Side-chain changes in a nanobody against a DUF3081 family protein

The target is a DUF3081 family protein from Bacteroidales: MIRKFISYIKKQLNNQSYTYTLHENTKYVHSMYVDIDNDTNLGRVTLWDDNSCVMEILNIKTENYLLCERYEFTSFDELIEKFNNFYSILSTQ

The starting binder is a nanobody, numbered sequentially along its chain: QLQLVESGGGLVQAGGSMRLSCAASRNISRYYMGWHRQAPGKQRELVAKILYSVPRYADSVKGRFTISRDNTKNTVYLQMNSLKVEDTAVYYCAASEPFGPGEYWGQGTQVTVSS

In silico complex, binder last:
């Protein structure tokens, strides 16, 4: 699931500034996180190999969380639904 | 892994000015960067912090001190004006991650304000 999410992010955020970090060995990715920022908000999605994730958005000016949630999912479509909500909130001014 | 090195401390007369610098070993754009100080026998206290371009100050230094950053040089500055004897302390550069437990400290630089 992690590798499929990486492929999705690369395609969907092609024109957006982001970075990602993998925690892996030669055969297996154990976890990852993606950092996505704009002038207003800092965003991070952390994804583990147990199909859990944390999605966090911090407003730069107020230092308040706009999103700080842990999800468990059973399908890639569930993950993407949560990510689309995350991205919508991240993009709010 | 993030290394911080302070410089610019020393002896200064009350009413004088001094500028501290903190060089970071890597990009600092996503970190809270800050200055803390510790006077002898006192707890370490926050002086100023900055996230992106948004600074915050302790009340005791507001209007006298200015924090700034230059991300192209991976450096944070503390401009200290109208210095008082009470500002005498070891000043520490600090960095913290917005999303994670990471907290990093320099070794500190001594600032001594004489009357």
């Amino acid at each position: 699931m992690i590798r499929k999410f990486i492929s999705y992010i690369k395609k969907q955020l092609n024109n957006q500034s982001y970075t990602y970090t993998l925690h892996e060995n030669t055969k297996y990715v154990h976890s990852m996180y993606v950092d996505i920022d704009n002038d207003t908000n800092l965003g991070r999605v952390t994804l583990w190999d147990d199909n859990s994730c944390v999605m966090e958005i911090l407003n730069i000016k107020t230092e308040n969380y706009l999103l700080c949630e842990r999800y468990e999912f059973t399908s890639f479509d569930e993950l993407i639904e949560k990510f689309n909500n995350f991205y919508s909130i991240l993009s709010t001014q | 892994q993030l290394q911080l090195v302070e410089s610019g401390g020393g002896l200064v007369q009350a009413g004088g000015s001094m500028r501290l610098s903190c060089a970071a070993s890597r990009n600092i754009s996503r970190y809270y960067m800050g200055w803390h100080r510790q006077a002898p026998g006192k707890q370490r206290e926050l002086v100023a912090k900055i996230l992106y371009s948004v600074p915050r100050y302790a009340d005791s230094v507001k209007g006298r001190f200015t924090i700034s950053r230059d991300n192209t040089k991976n450096t944070v500055y503390l401009q200290m004006n109208s210095l008082k004897v009470e500002d005498t302390a070891v000043y520490y550069c600090a960095a913290s991650e917005p999303f994670g437990p990471g907290e990093y400290w320099g070794q500190g630089t001594q600032v001594t304000v004489s009357s």

All structures and outcomes here come from comparing computed models of the complex, and none is measured.

Which binds the target more tightly, the Phe99Leu mutant or the starting design?

Prediction: The starting design, by far. In the binder's CDR3, Phe99 lies against target Leu42, Gly43, Arg44, Glu56, Leu58 and Tyr65, and its backbone hydrogen-bonds to Arg44. The mutant cannot be placed reliably, perhaps because leucine fills too little of the ring's space.

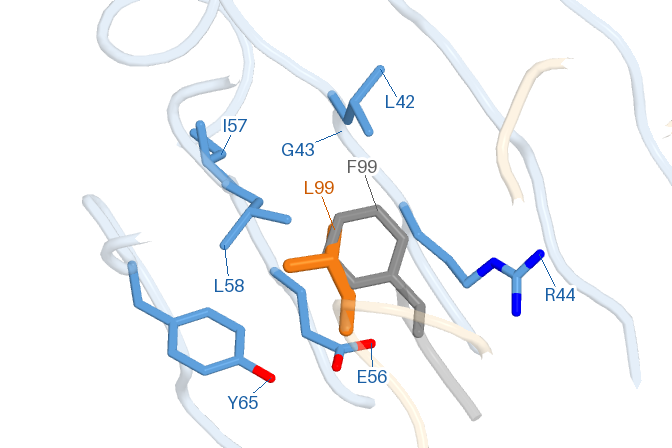
Phe99Leu, with the old side chain gray, the new one orange, and target residues including Leu42, Arg44 and Tyr65 blue. Only one of the repeated predictions is pictured each time, with dashes for its possible hydrogen bonds; only those that persist from model to model count as bonds in the text.

Is Arg30Asn bad news for binding?

Prediction: Yes, very bad news. Arg30, in CDR1, forms salt bridges with target Asp35 and Asp37 and a hydrogen bond to the Gly43 backbone. No convincing binding mode emerges with asparagine, which probably lacks the reach and charge for this acidic patch.

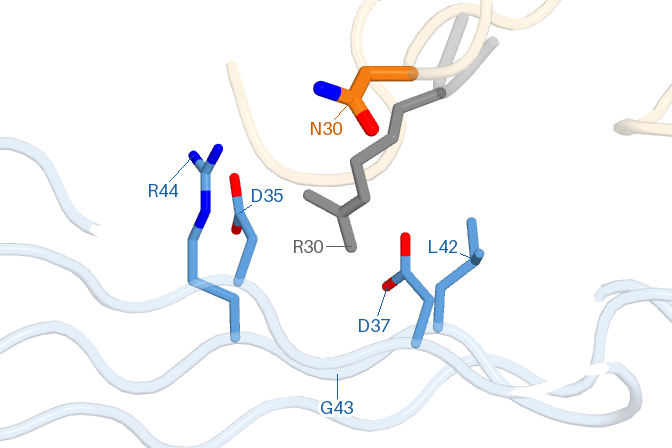
Arg30Asn, laid onto the earlier design's pose, with target Asp35, Asp37 and Gly43.

Does Tyr32Phe/Tyr52Arg/Val54Asn hurt or help binding?

Prediction: It helps greatly, and this becomes the best design so far. In CDR2, Arg52 turns tyrosine's hydrogen bond with target Asp37 into a salt bridge, giving up contact with Leu42. Where valine rested against target Ile60, Asn54 hydrogen-bonds to the backbone of Ile60 and Lys61. Phe32, in CDR1, keeps target Glu63 and adds Leu58, while Phe99 gains target Ile57. Better polar pairing is a plausible cause, but no single change can take the credit.

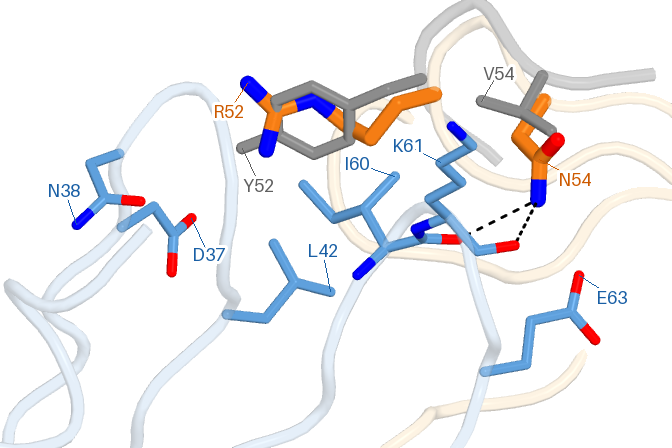
Tyr52Arg and Val54Asn with target Asp37, Ile60 and Lys61.

With Arg30Ser added to that design, is binding increased, decreased or unchanged?

Prediction: Sharply decreased. Serine only grazes target Asp35, and the salt bridges to Asp35 and Asp37 vanish. Binder residues 32, 52 and 54 also lose contacts, although Arg52 settles against target Asp37. Arg30 sits near the target's positive Arg44, but relieving that repulsion apparently cannot repay the loss.

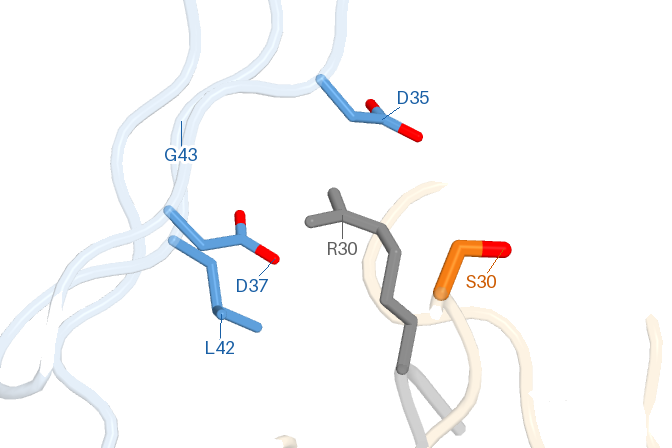
Arg30Ser with target Asp35, Asp37 and Gly43.

Suppose we introduce Arg30His/Arg52Tyr/Asn54Phe. What happens to binding?

Prediction: It falls steeply, with no dependable placement on the target. The mutant removes the arginines facing target Asp35 and Asp37, along with the amide that bonds to the target backbone. Any of these losses could contribute.

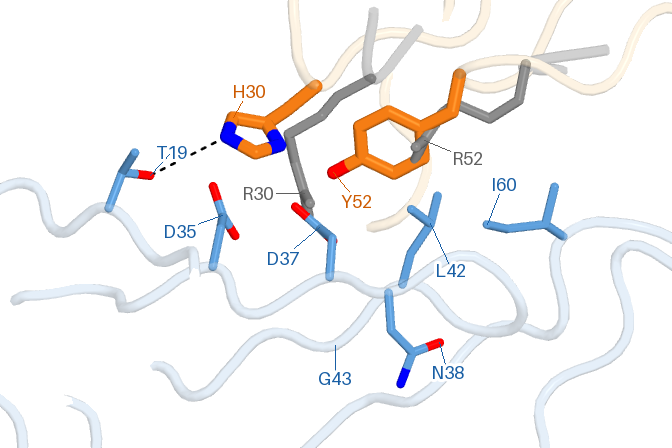
Arg30His and Arg52Tyr with target Asp35, Asp37 and Ile60.

Which binds more tightly, the Pro98Val mutant or the best design so far?

Prediction: The mutant, which is carried forward. In CDR3, proline touches target Leu42 and makes a backbone hydrogen bond to Tyr65. Valine loses that bond but reaches both Leu42 and Leu58, while binder Phe32 lets go of Leu58. The branched side chain may fit these hydrophobic strand residues better.

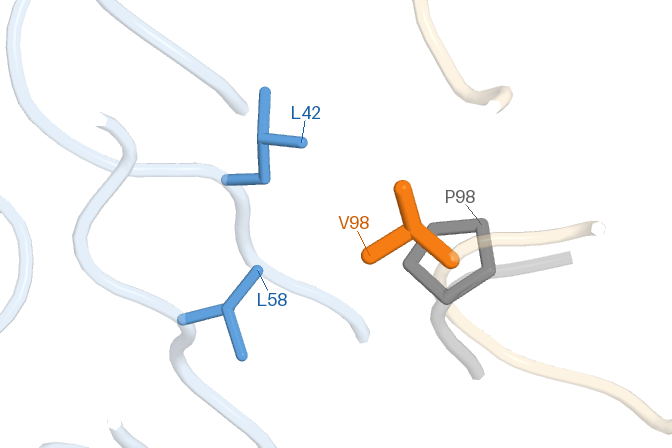
Pro98Val with target Leu42 and Leu58.

Would Arg30His/Arg56Asn/Val98Ile be bad news for binding?

Prediction: Yes, it is bad news. His30 still touches target Asp35 and hydrogen-bonds to Asp37, but makes no salt bridge. In CDR2, Arg56 pairs with target Glu63 and bonds to the Lys61 backbone, whereas Asn56 merely brushes Glu63. Ile98 loses target Leu58, and Phe99 loses target Ile57. The blame cannot be divided among the changes.

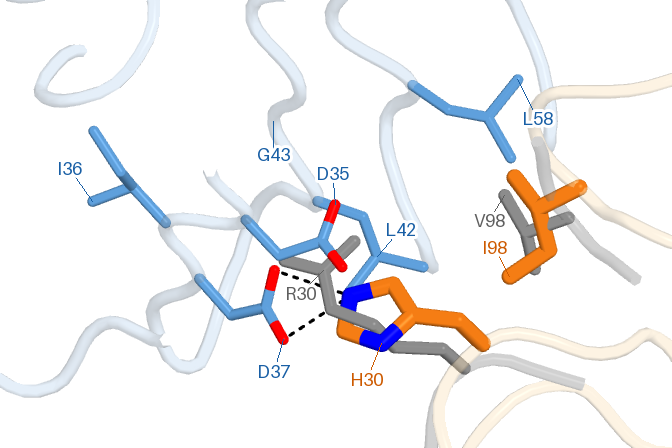
Arg30His and Val98Ile with target Asp35, Asp37, Leu42 and Leu58.

Does Arg30His/Arg56Leu/Phe99Tyr help or hurt?

Prediction: It hurts badly, leaving no trustworthy model of the complex. The arginine pairings from positions 30 and 56 are removed, and tyrosine's hydroxyl may be hard to accommodate where Phe99 sits, though its effect is not isolated.

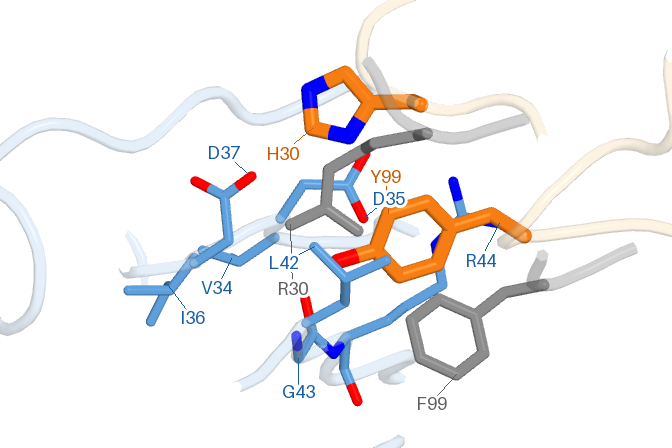
Phe99Tyr and Arg30His, laid onto the earlier design's pose, with target Asp35, Asp37, Leu42 and Arg44.

Does Phe99Glu leave binding increased, decreased or unchanged?

Prediction: Greatly decreased, and the binder's position becomes uncertain. Glutamate would put a negative charge where the ring meets target Leu42, Ile57, Leu58 and Tyr65, close to Glu56. Lost hydrophobic contact and charge repulsion are both likely costs.

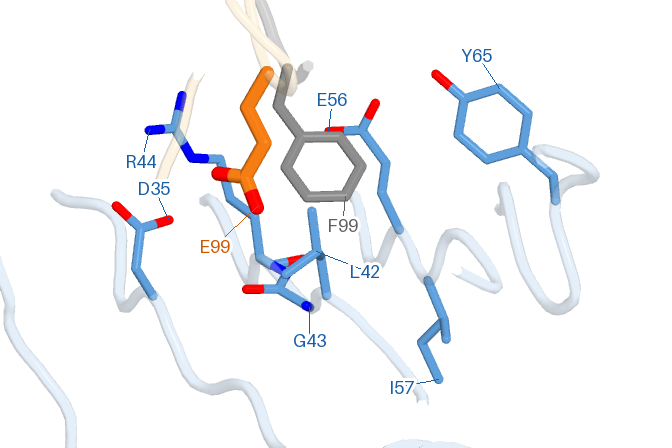
Phe99Glu, laid onto the earlier design's pose, with target Leu42, Arg44, Glu56 and Tyr65.

If we introduce Arg56Lys, what happens to binding?

Prediction: It stays about the same, and Arg56 is retained. Lysine remains against target Glu63 but loses the salt bridge and the hydrogen bond to the Lys61 backbone. Those bonds to the target loop seem dispensable, at least while a positive side chain remains.

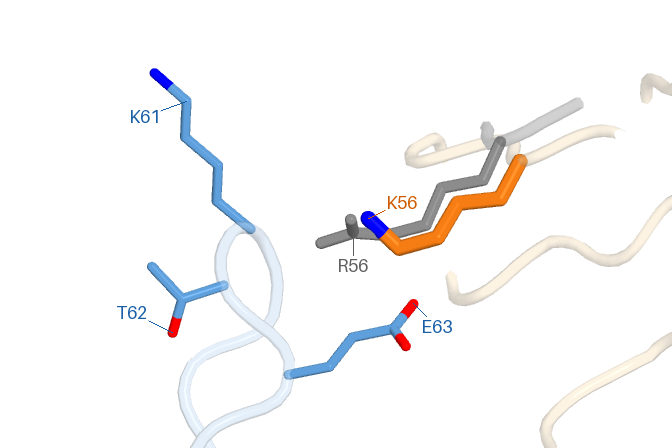
Arg56Lys with target Lys61, Thr62 and Glu63.

Which holds the target more tightly, Lys49Asn/Arg52His/Val98Trp or the best design so far?

Prediction: The best design so far, by a wide margin. Lys49, in CDR2, forms a salt bridge with target Glu63, whereas Asn49 makes no lasting contact. His52 offers target Asp37 a hydrogen bond in place of a salt bridge, and Trp98 trades target Leu58 for Asp37. Binder Arg30 and Asn54 also lose bonds to the target backbone. New contacts, such as Phe32 with target Leu58, apparently do not compensate.

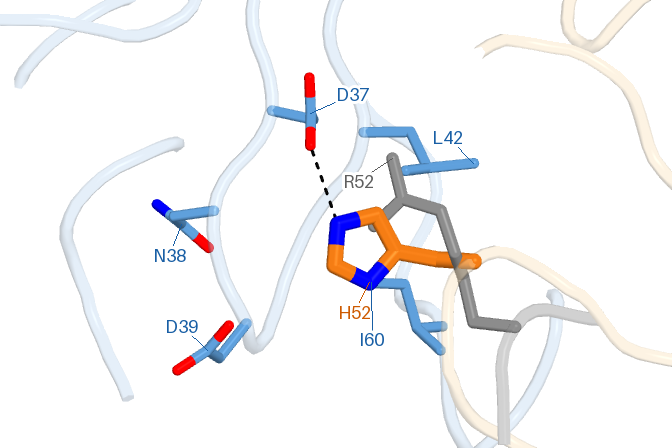
Arg52His with target Asp37, Leu42 and Ile60.

May I ask whether Arg30Lys/Phe32Tyr/Arg52Lys is bad news for binding?

Prediction: Yes, very much so. Lys30 keeps the salt bridge to target Asp35, but neither lysine pairs with Asp37, and the bond to Gly43 disappears. Tyr32 touches target Glu63 as phenylalanine does. Charge alone may be insufficient, since arginine's broad guanidinium group can span more partners than lysine's amine, but these changes are not tested separately.

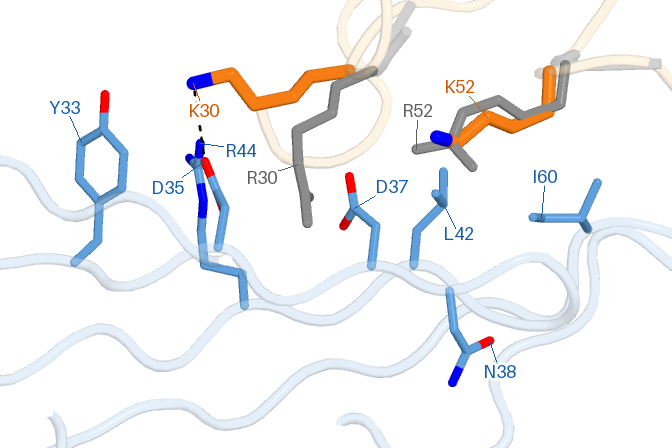
Arg30Lys and Arg52Lys with target Asp35, Asp37, Leu42 and Ile60.

Does Ser29Pro hurt or help binding?

Prediction: Neither, to any clear degree, so serine stays. This CDR1 position has no persistent contact with the target as either residue, which probably explains the tolerance.

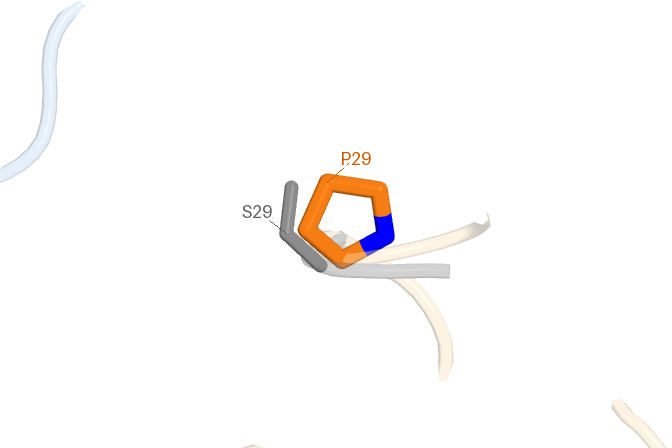
Ser29Pro, with no target residue close enough to be drawn.

Is binding increased, decreased or unchanged by Arg30Val/Leu51Tyr/Phe99Lys?

Prediction: Heavily decreased, with no credible bound arrangement. Valine cannot pair with the target's aspartates, and lysine puts a charge in the ring's largely hydrophobic site. Leu51, in CDR2, rests on target Leu42 and Ile60, but the other changes obscure whether tyrosine fits there.

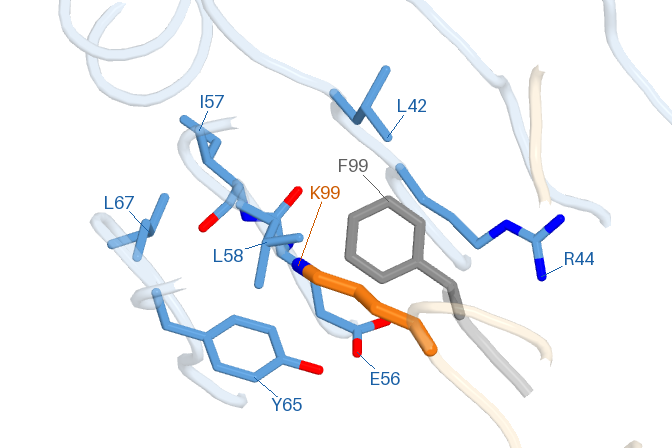
Phe99Lys, laid onto the earlier design's pose, with target Arg44, Glu56, Leu58 and Tyr65.

What happens to binding if we make Phe32Ile/Leu51His/Arg56Lys?

Prediction: It drops a long way, and the binder cannot be positioned with confidence. Because Arg56Lys alone is about neutral, suspicion falls on losing the Phe32 ring beside target Glu63, on setting polar histidine against target Leu42 and Ile60, or on the combination.

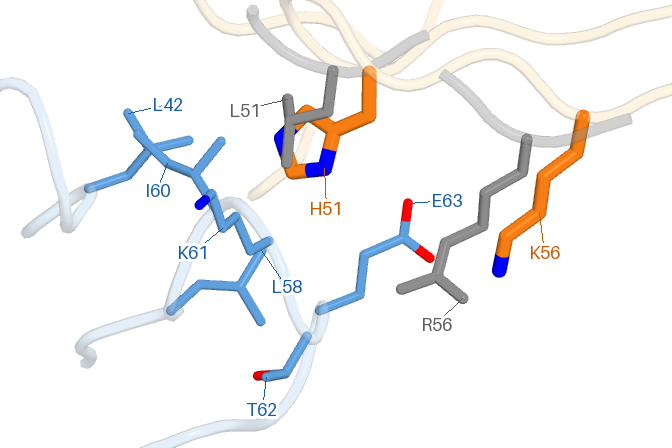
Leu51His and Arg56Lys with target Leu42, Ile60, Lys61 and Glu63.

Which binds more tightly, Arg52Tyr/Asn54Ile/Arg56Lys or the best design so far?

Prediction: The best design so far does. Tyr52 hydrogen-bonds to target Asp37, which loses its salt bridges to both binder positions 52 and 30. Ile54 only skims target Ile60, and its side chain cannot make asparagine's hydrogen bonds. Lys56 keeps the salt bridge to target Glu63, so the other two changes are the likelier causes.

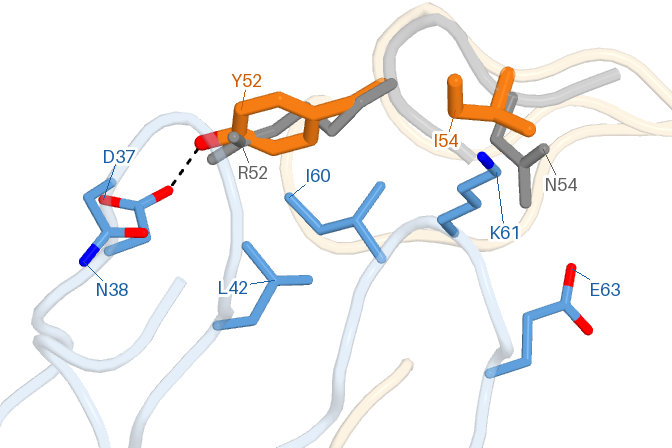
Arg52Tyr and Asn54Ile with target Asp37, Leu42, Ile60 and Lys61.

The best design overall carries Tyr32Phe/Tyr52Arg/Val54Asn/Pro98Val. Its interface is modelled with confidence, and it is predicted to bind far better than the starting design.

Its sequence is: QLQLVESGGGLVQAGGSMRLSCAASRNISRYFMGWHRQAPGKQRELVAKILRSNPRYADSVKGRFTISRDNTKNTVYLQMNSLKVEDTAVYYCAASEVFGPGEYWGQGTQVTVSS

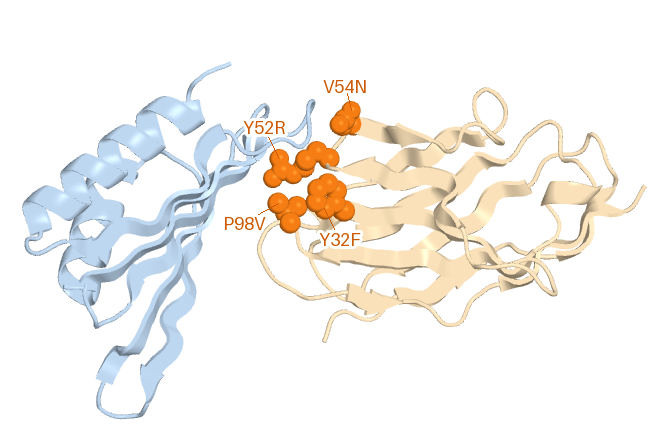
The whole final complex, with the target pale blue, the binder pale orange, and side chains that differ from the start as orange spheres.

What, then, does this target want from a binder? The predictions most clearly favor arginine at binder position 30, facing target Asp35 and Asp37, and phenylalanine at 99, against the surface around target Leu42, Leu58 and Tyr65. Every mutant that replaces either fares worse. Valine is favored over proline at 98, where it meets both target leucines.

On the evidence of combined changes only, the predictions also favor binder Arg52 for target Asp37, Asn54 for the target backbone at Ile60 and Lys61, Leu51 for target Leu42 and Ile60, and Phe32 and Lys49 beside target Glu63. Binder position 56 accepts arginine or lysine, and 29 accepts serine or proline. The models argue against short neutral side chains at 30, smaller or charged ones at 99, and combinations that give up the salt bridges to target Asp37, even when they preserve positive charge.